# Designing a minibinder against the prefoldin alpha subunit

How does a small protein grip a surface where greasy side chains lie among charges, next to the open edge of a strand? It has to cover the nonpolar groups while offering partners to the polar ones it takes away from water. Our target, the prefoldin alpha subunit from Tremellomycetes, poses this problem.

Target sequence: MADQKIAQVQGQLQSETVAFQKIENGKSELDLAGIIEARQRLDSQFSENELVLKEFNILKPHNTVYKLIGPGLVPQDASEAKVNVEKRLEFIKSEIQRVESQLKEAESKAARKKEDIILLQQQFQALQAPSGGPQ

Starting binder, 87 residues: MKEFRIVIFKTSEGRYLIRFYDGDNPNFILIESEDADKELLEALKSLLKIAKKNKKTKGIITLSRESYEVIKKNPEIKEKFEFIIED

Here is the predicted structure of the unmutated complex.
């Protein structure tokens, strides 16, 4: 009874510890550290593209937007360039929302694993107490 | 009249927006390619040609430290401009 329970708790503790380490250490697709880095990168991208849009919003008809083709500067459609920046901002905004959801989920999973590990450690300690058998 | 003013902005996605002035009239170069740093250098060569054609004596570039490090690796272009580094 007690020996079987100890082995069960040890197996559960090992399994939960591995799962927690995968979430924290980036050994999975959706690790916490990777999600935080993605969130920070998306914030920077959003701010930078807002500055680009601000420049395009003050364009006058005589202002020209160029692209480089080989060694030459070629005029391009300023309205199309502006719309493309606006679309990029909307895409980045939607990506921020998605990553925020992933972050909340990863943080919740990590917290739950950590709590489970603490409970299993307490059970293991209780099962090995010198003065008793199963508690 | 004598100054050729350029402002370079680089996104964290690696794209460049270059603003240059013909008098008080701003124009833009948008660089979105995978070789954005190489295209930045080519764009500056093109702007030097425009500056020479317009008899400008001084090219002044306002840019970030990161963008300056790209230009710094090409001494031939670096020598042709004065830099104001903002970050």

Every structure here is computed, and every verdict on binding is a prediction drawn from a modelled interface, with nothing measured.

At the start, the binder's third strand pairs with the backbone of target T64 and Y66. Binder F9, L17 and F28 rest against a target helix and the loop after it, while binder R19 and E32 form salt bridges with target E55 and R88, respectively. Each round changes the best design so far, and every changed position belongs to the binder.

## Round 1

Is predicted binding impaired by R to G at position 15?

Result: Yes, it is impaired, and we keep the starting design.

Binder R15, in the second strand, hydrogen-bonds to target N49 and lies against target R88 despite their like charges. The variant has no reliable modelled placement, so we can only infer a cause: glycine's flexibility may unsettle the strand.

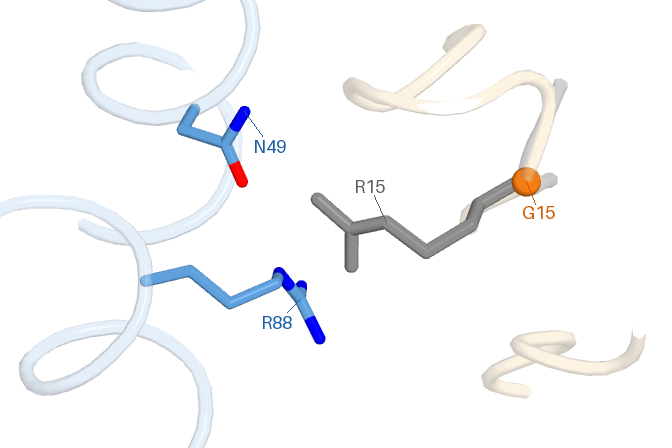
R to G at position 15, with the old side chain in gray, the new residue in orange, and target N49 and R88 in blue. Throughout, dashed lines are the polar contacts of just the one model drawn; the description keeps to bonds found in a majority of the models.

## Round 2

Assuming a variant with F to I at position 9 and R to Y at position 19 were built, would it outdo the starting design?

Result: Probably not; it is predicted to fall short.

Binder F9, in the first strand, covers target E48, L51 and V52, and binder R19, in the second, pairs with target E55. Isoleucine offers less surface and tyrosine has no positive charge. Either could matter, but the new complex is too uncertain to inspect.

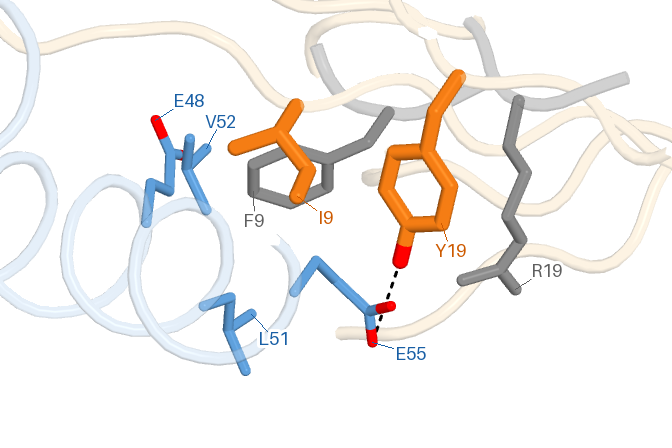
F to I at position 9 and R to Y at position 19, with target E48, L51, V52 and E55.

## Round 3

Is it true that E to Q at position 13 and N to S at position 25 would leave binding unaffected?

Result: No, predicted binding drops.

Binder E13, in a loop, touches target Q45 and hydrogen-bonds to target N49. Binder N25, in the third strand, hydrogen-bonds to target H62 and N63. Both replacements remain polar, and without a trustworthy new arrangement the loss goes unexplained.

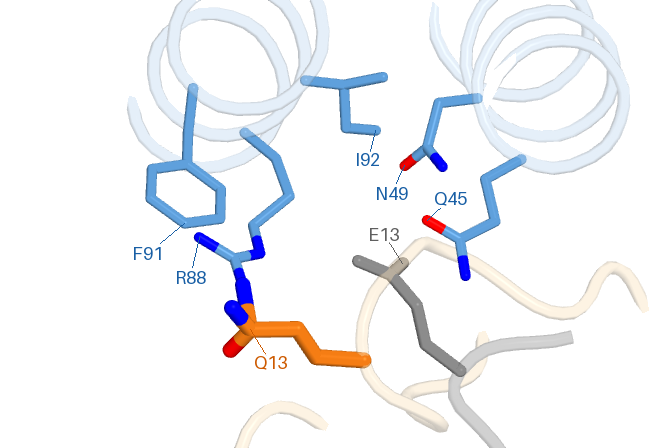
E to Q at position 13, with target Q45, N49 and R88.

## Round 4

Does binding suffer with R to N at position 19 and N to Y at position 27?

Result: Yes, it is predicted to weaken.

Asparagine cannot reproduce the salt bridge to target E55. Binder N27, in the third strand, hydrogen-bonds to the backbone of target T64 and leans on target Y66, where a bulky ring may fit poorly. The variant cannot be placed with confidence, leaving both changes suspect.

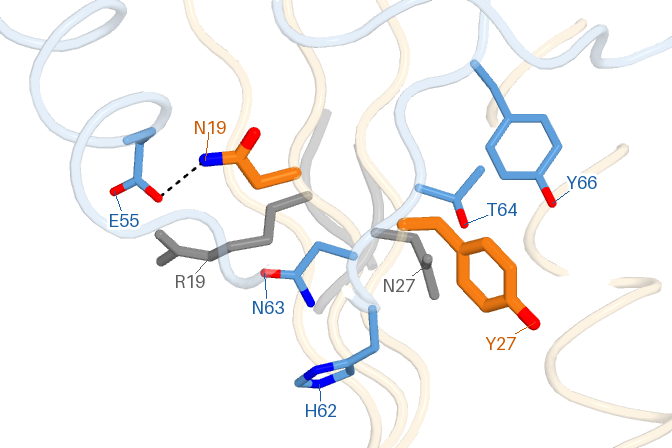
N to Y at position 27 and R to N at position 19, with target E55, T64 and Y66.

## Round 5

If we built I to V at position 29, would it bind better than the best design so far?

Result: Probably not; they are predicted to be about even, so isoleucine stays.

Both side chains reach from the third strand to target L73. Binder L47 now also meets that leucine, while binder N25 loses its hydrogen bond to target N63. The smaller branched side chain appears sufficient.

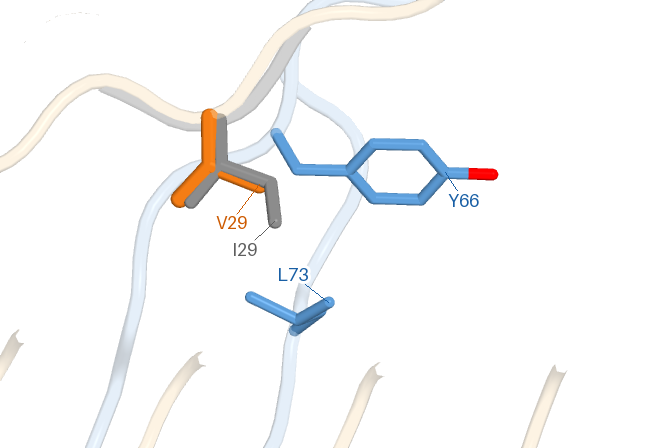
I to V at position 29, with target Y66 and L73.

## Round 6

Would N to Q at position 27 and I to F at position 29 leave binding as it is?

Result: No, computed binding falls.

Glutamine lengthens the side chain that reaches the backbone of target T64, and phenylalanine enlarges the one against target L73. Crowding along the paired strands is plausible, though no dependable structure confirms it.

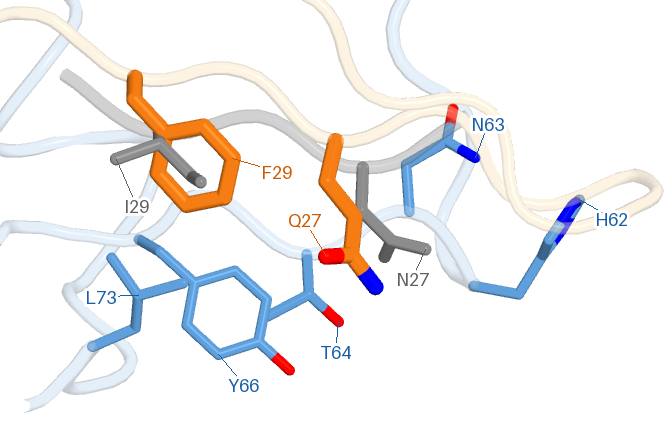
N to Q at position 27 and I to F at position 29, with target T64, Y66 and L73.

## Round 7

Is binding impaired by N to D at position 25?

Result: No, predicted binding is preserved, though the change is not kept.

Aspartate still rests against target H62 and hydrogen-bonds to it, but loses the bond to target N63. As in round 5, that bond looks dispensable.

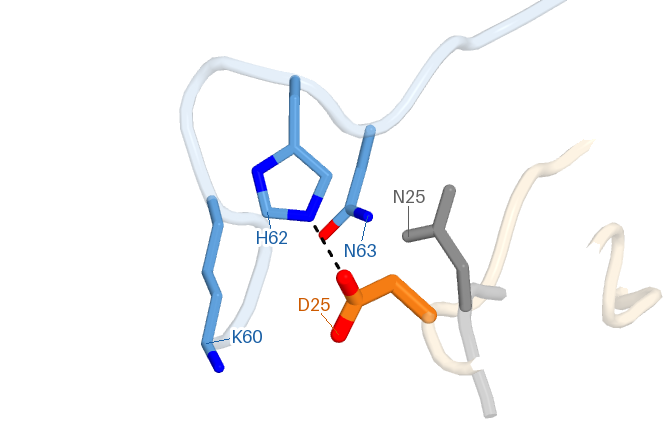
N to D at position 25, with target K60, H62 and N63.

## Round 8

Assuming we made R to S at position 15 and E to A at position 39, would the variant come out ahead?

Result: Probably not; expected binding is about level, and the starting design stays.

Binder S15 only grazes target R88, and binder A39, in the first helix, scarcely reaches target L68. Binder F9 and S12 let go of target E48, while the backbone of binder T11 gains a hydrogen bond to target N49. Arginine therefore seems unnecessary at position 15, suggesting that round 1 reflects something particular to glycine.

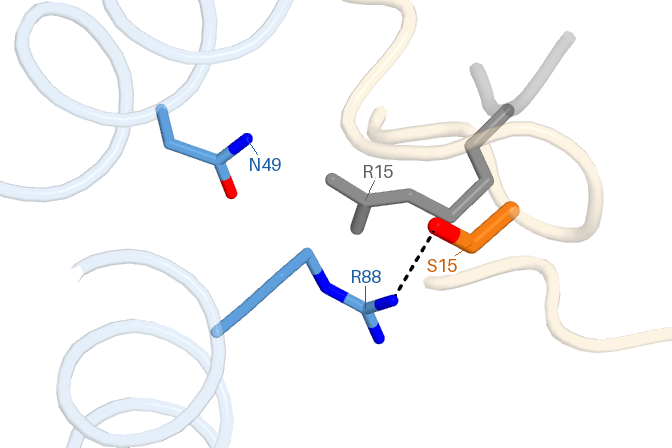
R to S at position 15, with target N49 and R88.

## Round 9

Is it true that F to L at position 28 would make no difference to binding?

Result: No, predicted binding rises greatly, and this becomes the best design so far.

Leucine keeps the third strand's backbone bonds to target T64 and Y66 and the contacts with target E55, L59 and V65. It also reaches target F56, which binder L17 gives up. Nearby, binder N27 settles against target T64, and binder N25 loses its bond to target N63. A compact branched side chain may fit between helix and strand better than a flat ring.

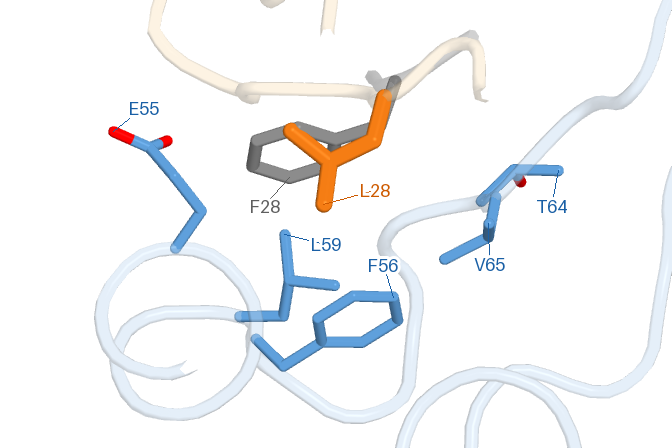
F to L at position 28, with target E55, F56, L59, T64 and V65.

## Round 10

Is binding harmed by E to I at position 42?

Result: No, modelled binding holds about steady, and we retain glutamate.

From the first helix, binder E42 merely brushes target L68, G70 and P71. Isoleucine makes fuller contact with target L68 and P71, yet this added nonpolar contact brings no clear benefit.

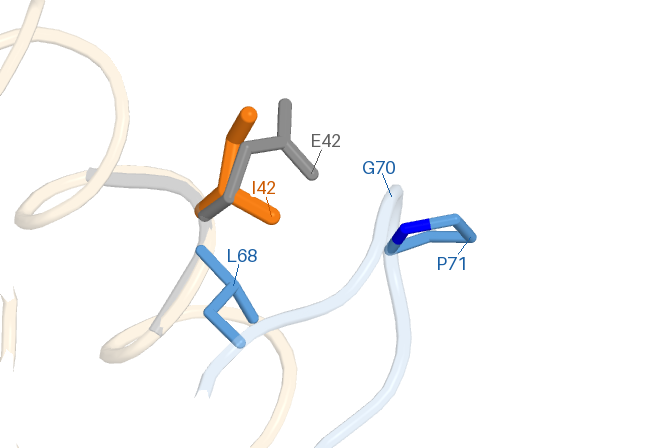
E to I at position 42, with target L68, G70 and P71.

## Round 11

If built, would a variant with E to D at position 13 beat the best design so far?

Result: Probably not; the prediction is roughly a tie, so glutamate stays.

Aspartate keeps the charge on a shorter arm. It loses the hydrogen bond to target N49 and only skims target Q45, N49 and R88, at little apparent cost.

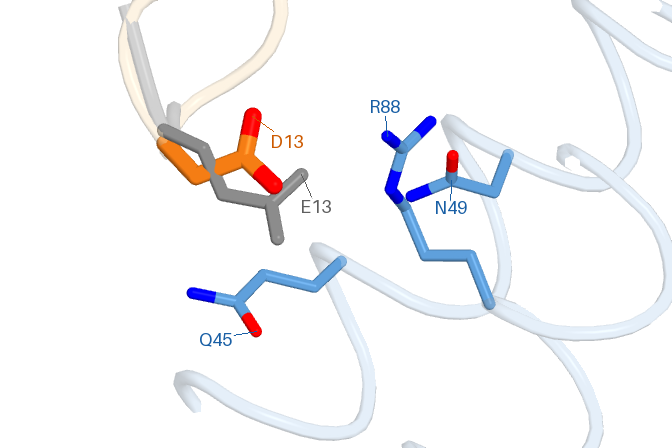
E to D at position 13, with target Q45, N49 and R88.

## Round 12

Would binding be unaffected by R to Q at position 19 and N to I at position 27?

Result: No, predicted binding drops sharply.

Glutamine lacks the charge that pairs with target E55, and isoleucine's side chain cannot hydrogen-bond to target T64. No convincing complex emerges. As in round 4, these positions change together, so we cannot divide the blame.

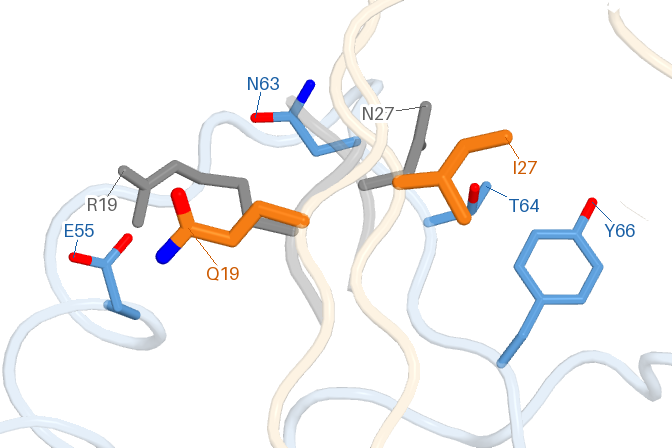
N to I at position 27 and R to Q at position 19, with target E55, T64 and Y66.

## Round 13

Is binding impaired by F to A at position 20 and P to L at position 26?

Result: Yes, it is predicted to be weaker.

Alanine removes the second strand's ring contact with target Y66. In the third strand, leucine still touches target N63 and trades proline's backbone bond to it for one to target T64. Binder N27 loses hold of target T64, and the backbone of binder D24 replaces binder N25 in bonding to target H62. Uncovering the target's tyrosine may be the cost, but neither change is tested alone.

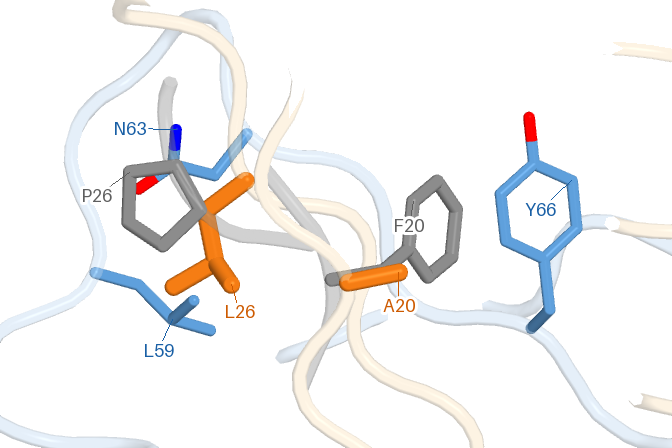
P to L at position 26 and F to A at position 20, with target L59, N63 and Y66.

## Round 14

Assuming we built E to D at position 42 with L to I at position 47, would it bind more tightly?

Result: Probably not; it is expected to fall short.

In the first helix, binder D42 now lies against target L68, while binder I47 loses leucine's faint touch on target L73. Binder L30 leaves target V65, and binder R15 gains a hydrogen bond to target N49. These mixed shifts offer no clear explanation.

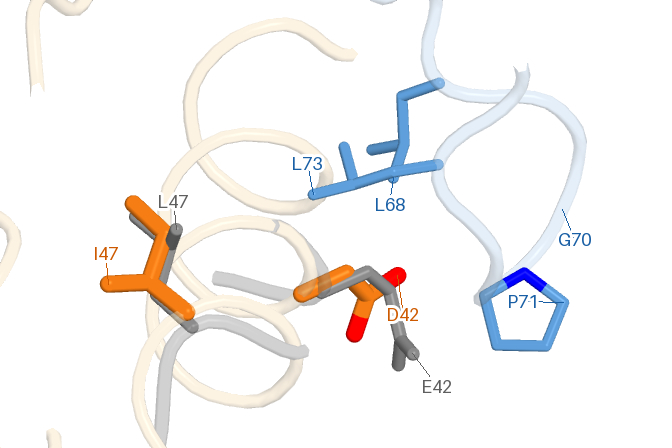
E to D at position 42 and L to I at position 47, with target L68, P71 and L73.

## Round 15

Is it true that N to K at position 27 and A to K at position 43 would leave binding unchanged?

Result: No, computed binding falls steeply.

Binder N27 nestles against target T64 and Y66, and binder A43, in the first helix, just reaches target L68. Long, charged lysines may be hard to accommodate there, though the variant's placement is too doubtful to tell.

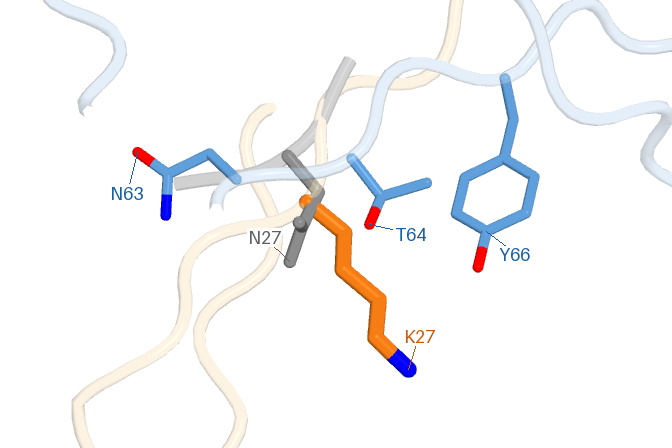
N to K at position 27, with target N63, T64 and Y66.

## Round 16

Is binding impaired by R to L at position 15 and P to L at position 26?

Result: Not at all; predicted binding is enhanced, and both changes carry forward.

Binder L15 removes a positive charge beside target R88 and lightly touches target V52 and R88. Binder L26 exchanges proline's contacts with target N63 for nonpolar contact with target L59. Binder N27 loses its bond and contact with target T64, and binder L30 leaves target F56. Reduced repulsion, the new leucine contact, or both may outweigh those losses.

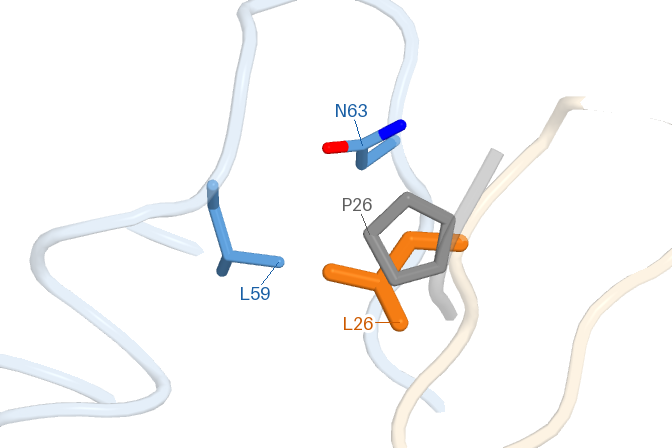
P to L at position 26, with target L59 and N63.

## Round 17

If we made E to K at position 13 and R to K at position 19, would the variant beat the best design so far?

Result: Probably not; they are predicted to be about even, and neither change is kept.

Binder K19 preserves the salt bridge to target E55, suggesting that positive charge is what counts there. Binder K13 still touches target Q45 but loses the bond to target N49. Binder N25 switches its hydrogen bond from target H62 to target N63.

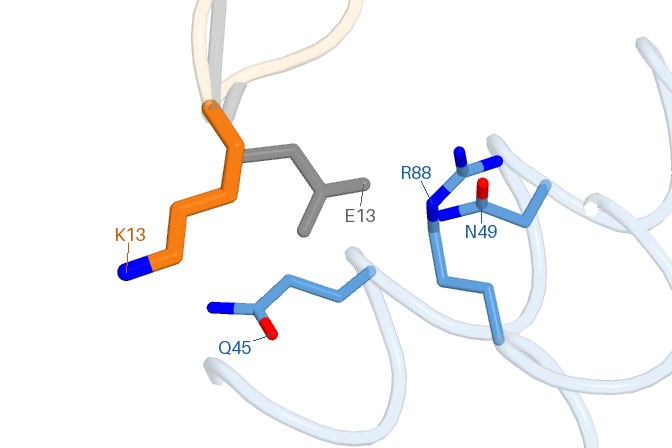
E to K at position 13, with target Q45, N49 and R88.

## Round 18

Is it true that E to D at position 13 would leave the present design's binding unaffected?

Result: No, predicted binding rises, and the change is kept.

Aspartate retains the contacts with target Q45 and N49 and adds a salt bridge and a backbone hydrogen bond to target R88, despite approaching the like charge of target E48. Binder L15 closes onto target V52 and R88, and binder E42 onto target L68. Binder N25 loses its bond to target H62, and binder L28 leaves target V65.

Why does this differ from round 11? Positions 15 and 26 now hold leucines, and the departure of the nearby arginine plausibly lets the loop approach target R88.

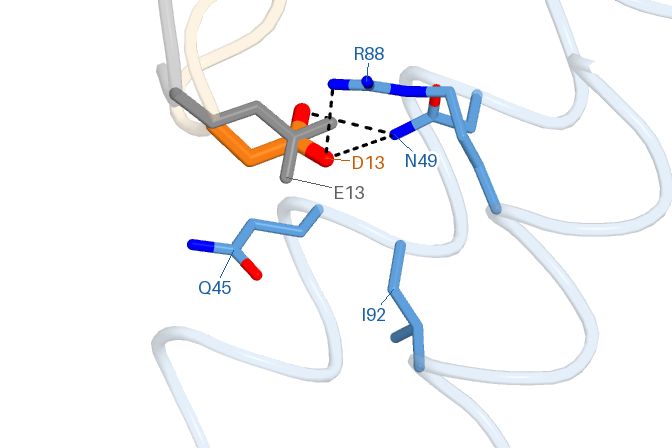
E to D at position 13, with target Q45, N49, R88 and I92.

## What does this target want from a binder?

The best design overall comes from round 18: MKEFRIVIFKTSDGLYLIRFYDGDNLNLILIESEDADKELLEALKSLLKIAKKNKKTKGIITLSRESYEVIKKNPEIKEKFEFIIED

It carries E to D at position 13, R to L at position 15, P to L at position 26 and F to L at position 28, and is predicted to bind far better than the start.

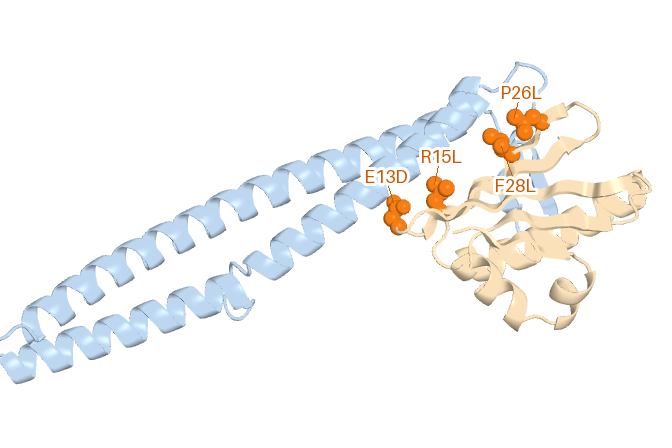
The final complex, with the target in pale blue, the binder in pale orange, and side chains that differ from the start as orange spheres.

The predictions favor a binder strand whose backbone, at positions 26, 28 and 30, pairs with target T64 and Y66. Leucine at position 28, facing target F56 and L59, has the strongest support. Around it, the modelled interface retains aromatic rings at positions 9 and 20, leucine at 17, and a branched side chain at 29, where valine also serves.

Near the target's charges, the predictions favor arginine or lysine at position 19, opposite target E55, and acids at 13 and 32, opposite target R88, though position 32 is never varied. Aspartate at 13 helps only once leucines occupy 15 and 26, so a neutral change can be worth revisiting when its surroundings change.

They disfavor glycine at position 15. Every variant that removes the charge at 19, replaces asparagine at 27, or strips the ring from 9 or 20 also binds worse in prediction. Each of those changes comes paired with another, however, so treat them as cautions whose individual costs remain unknown.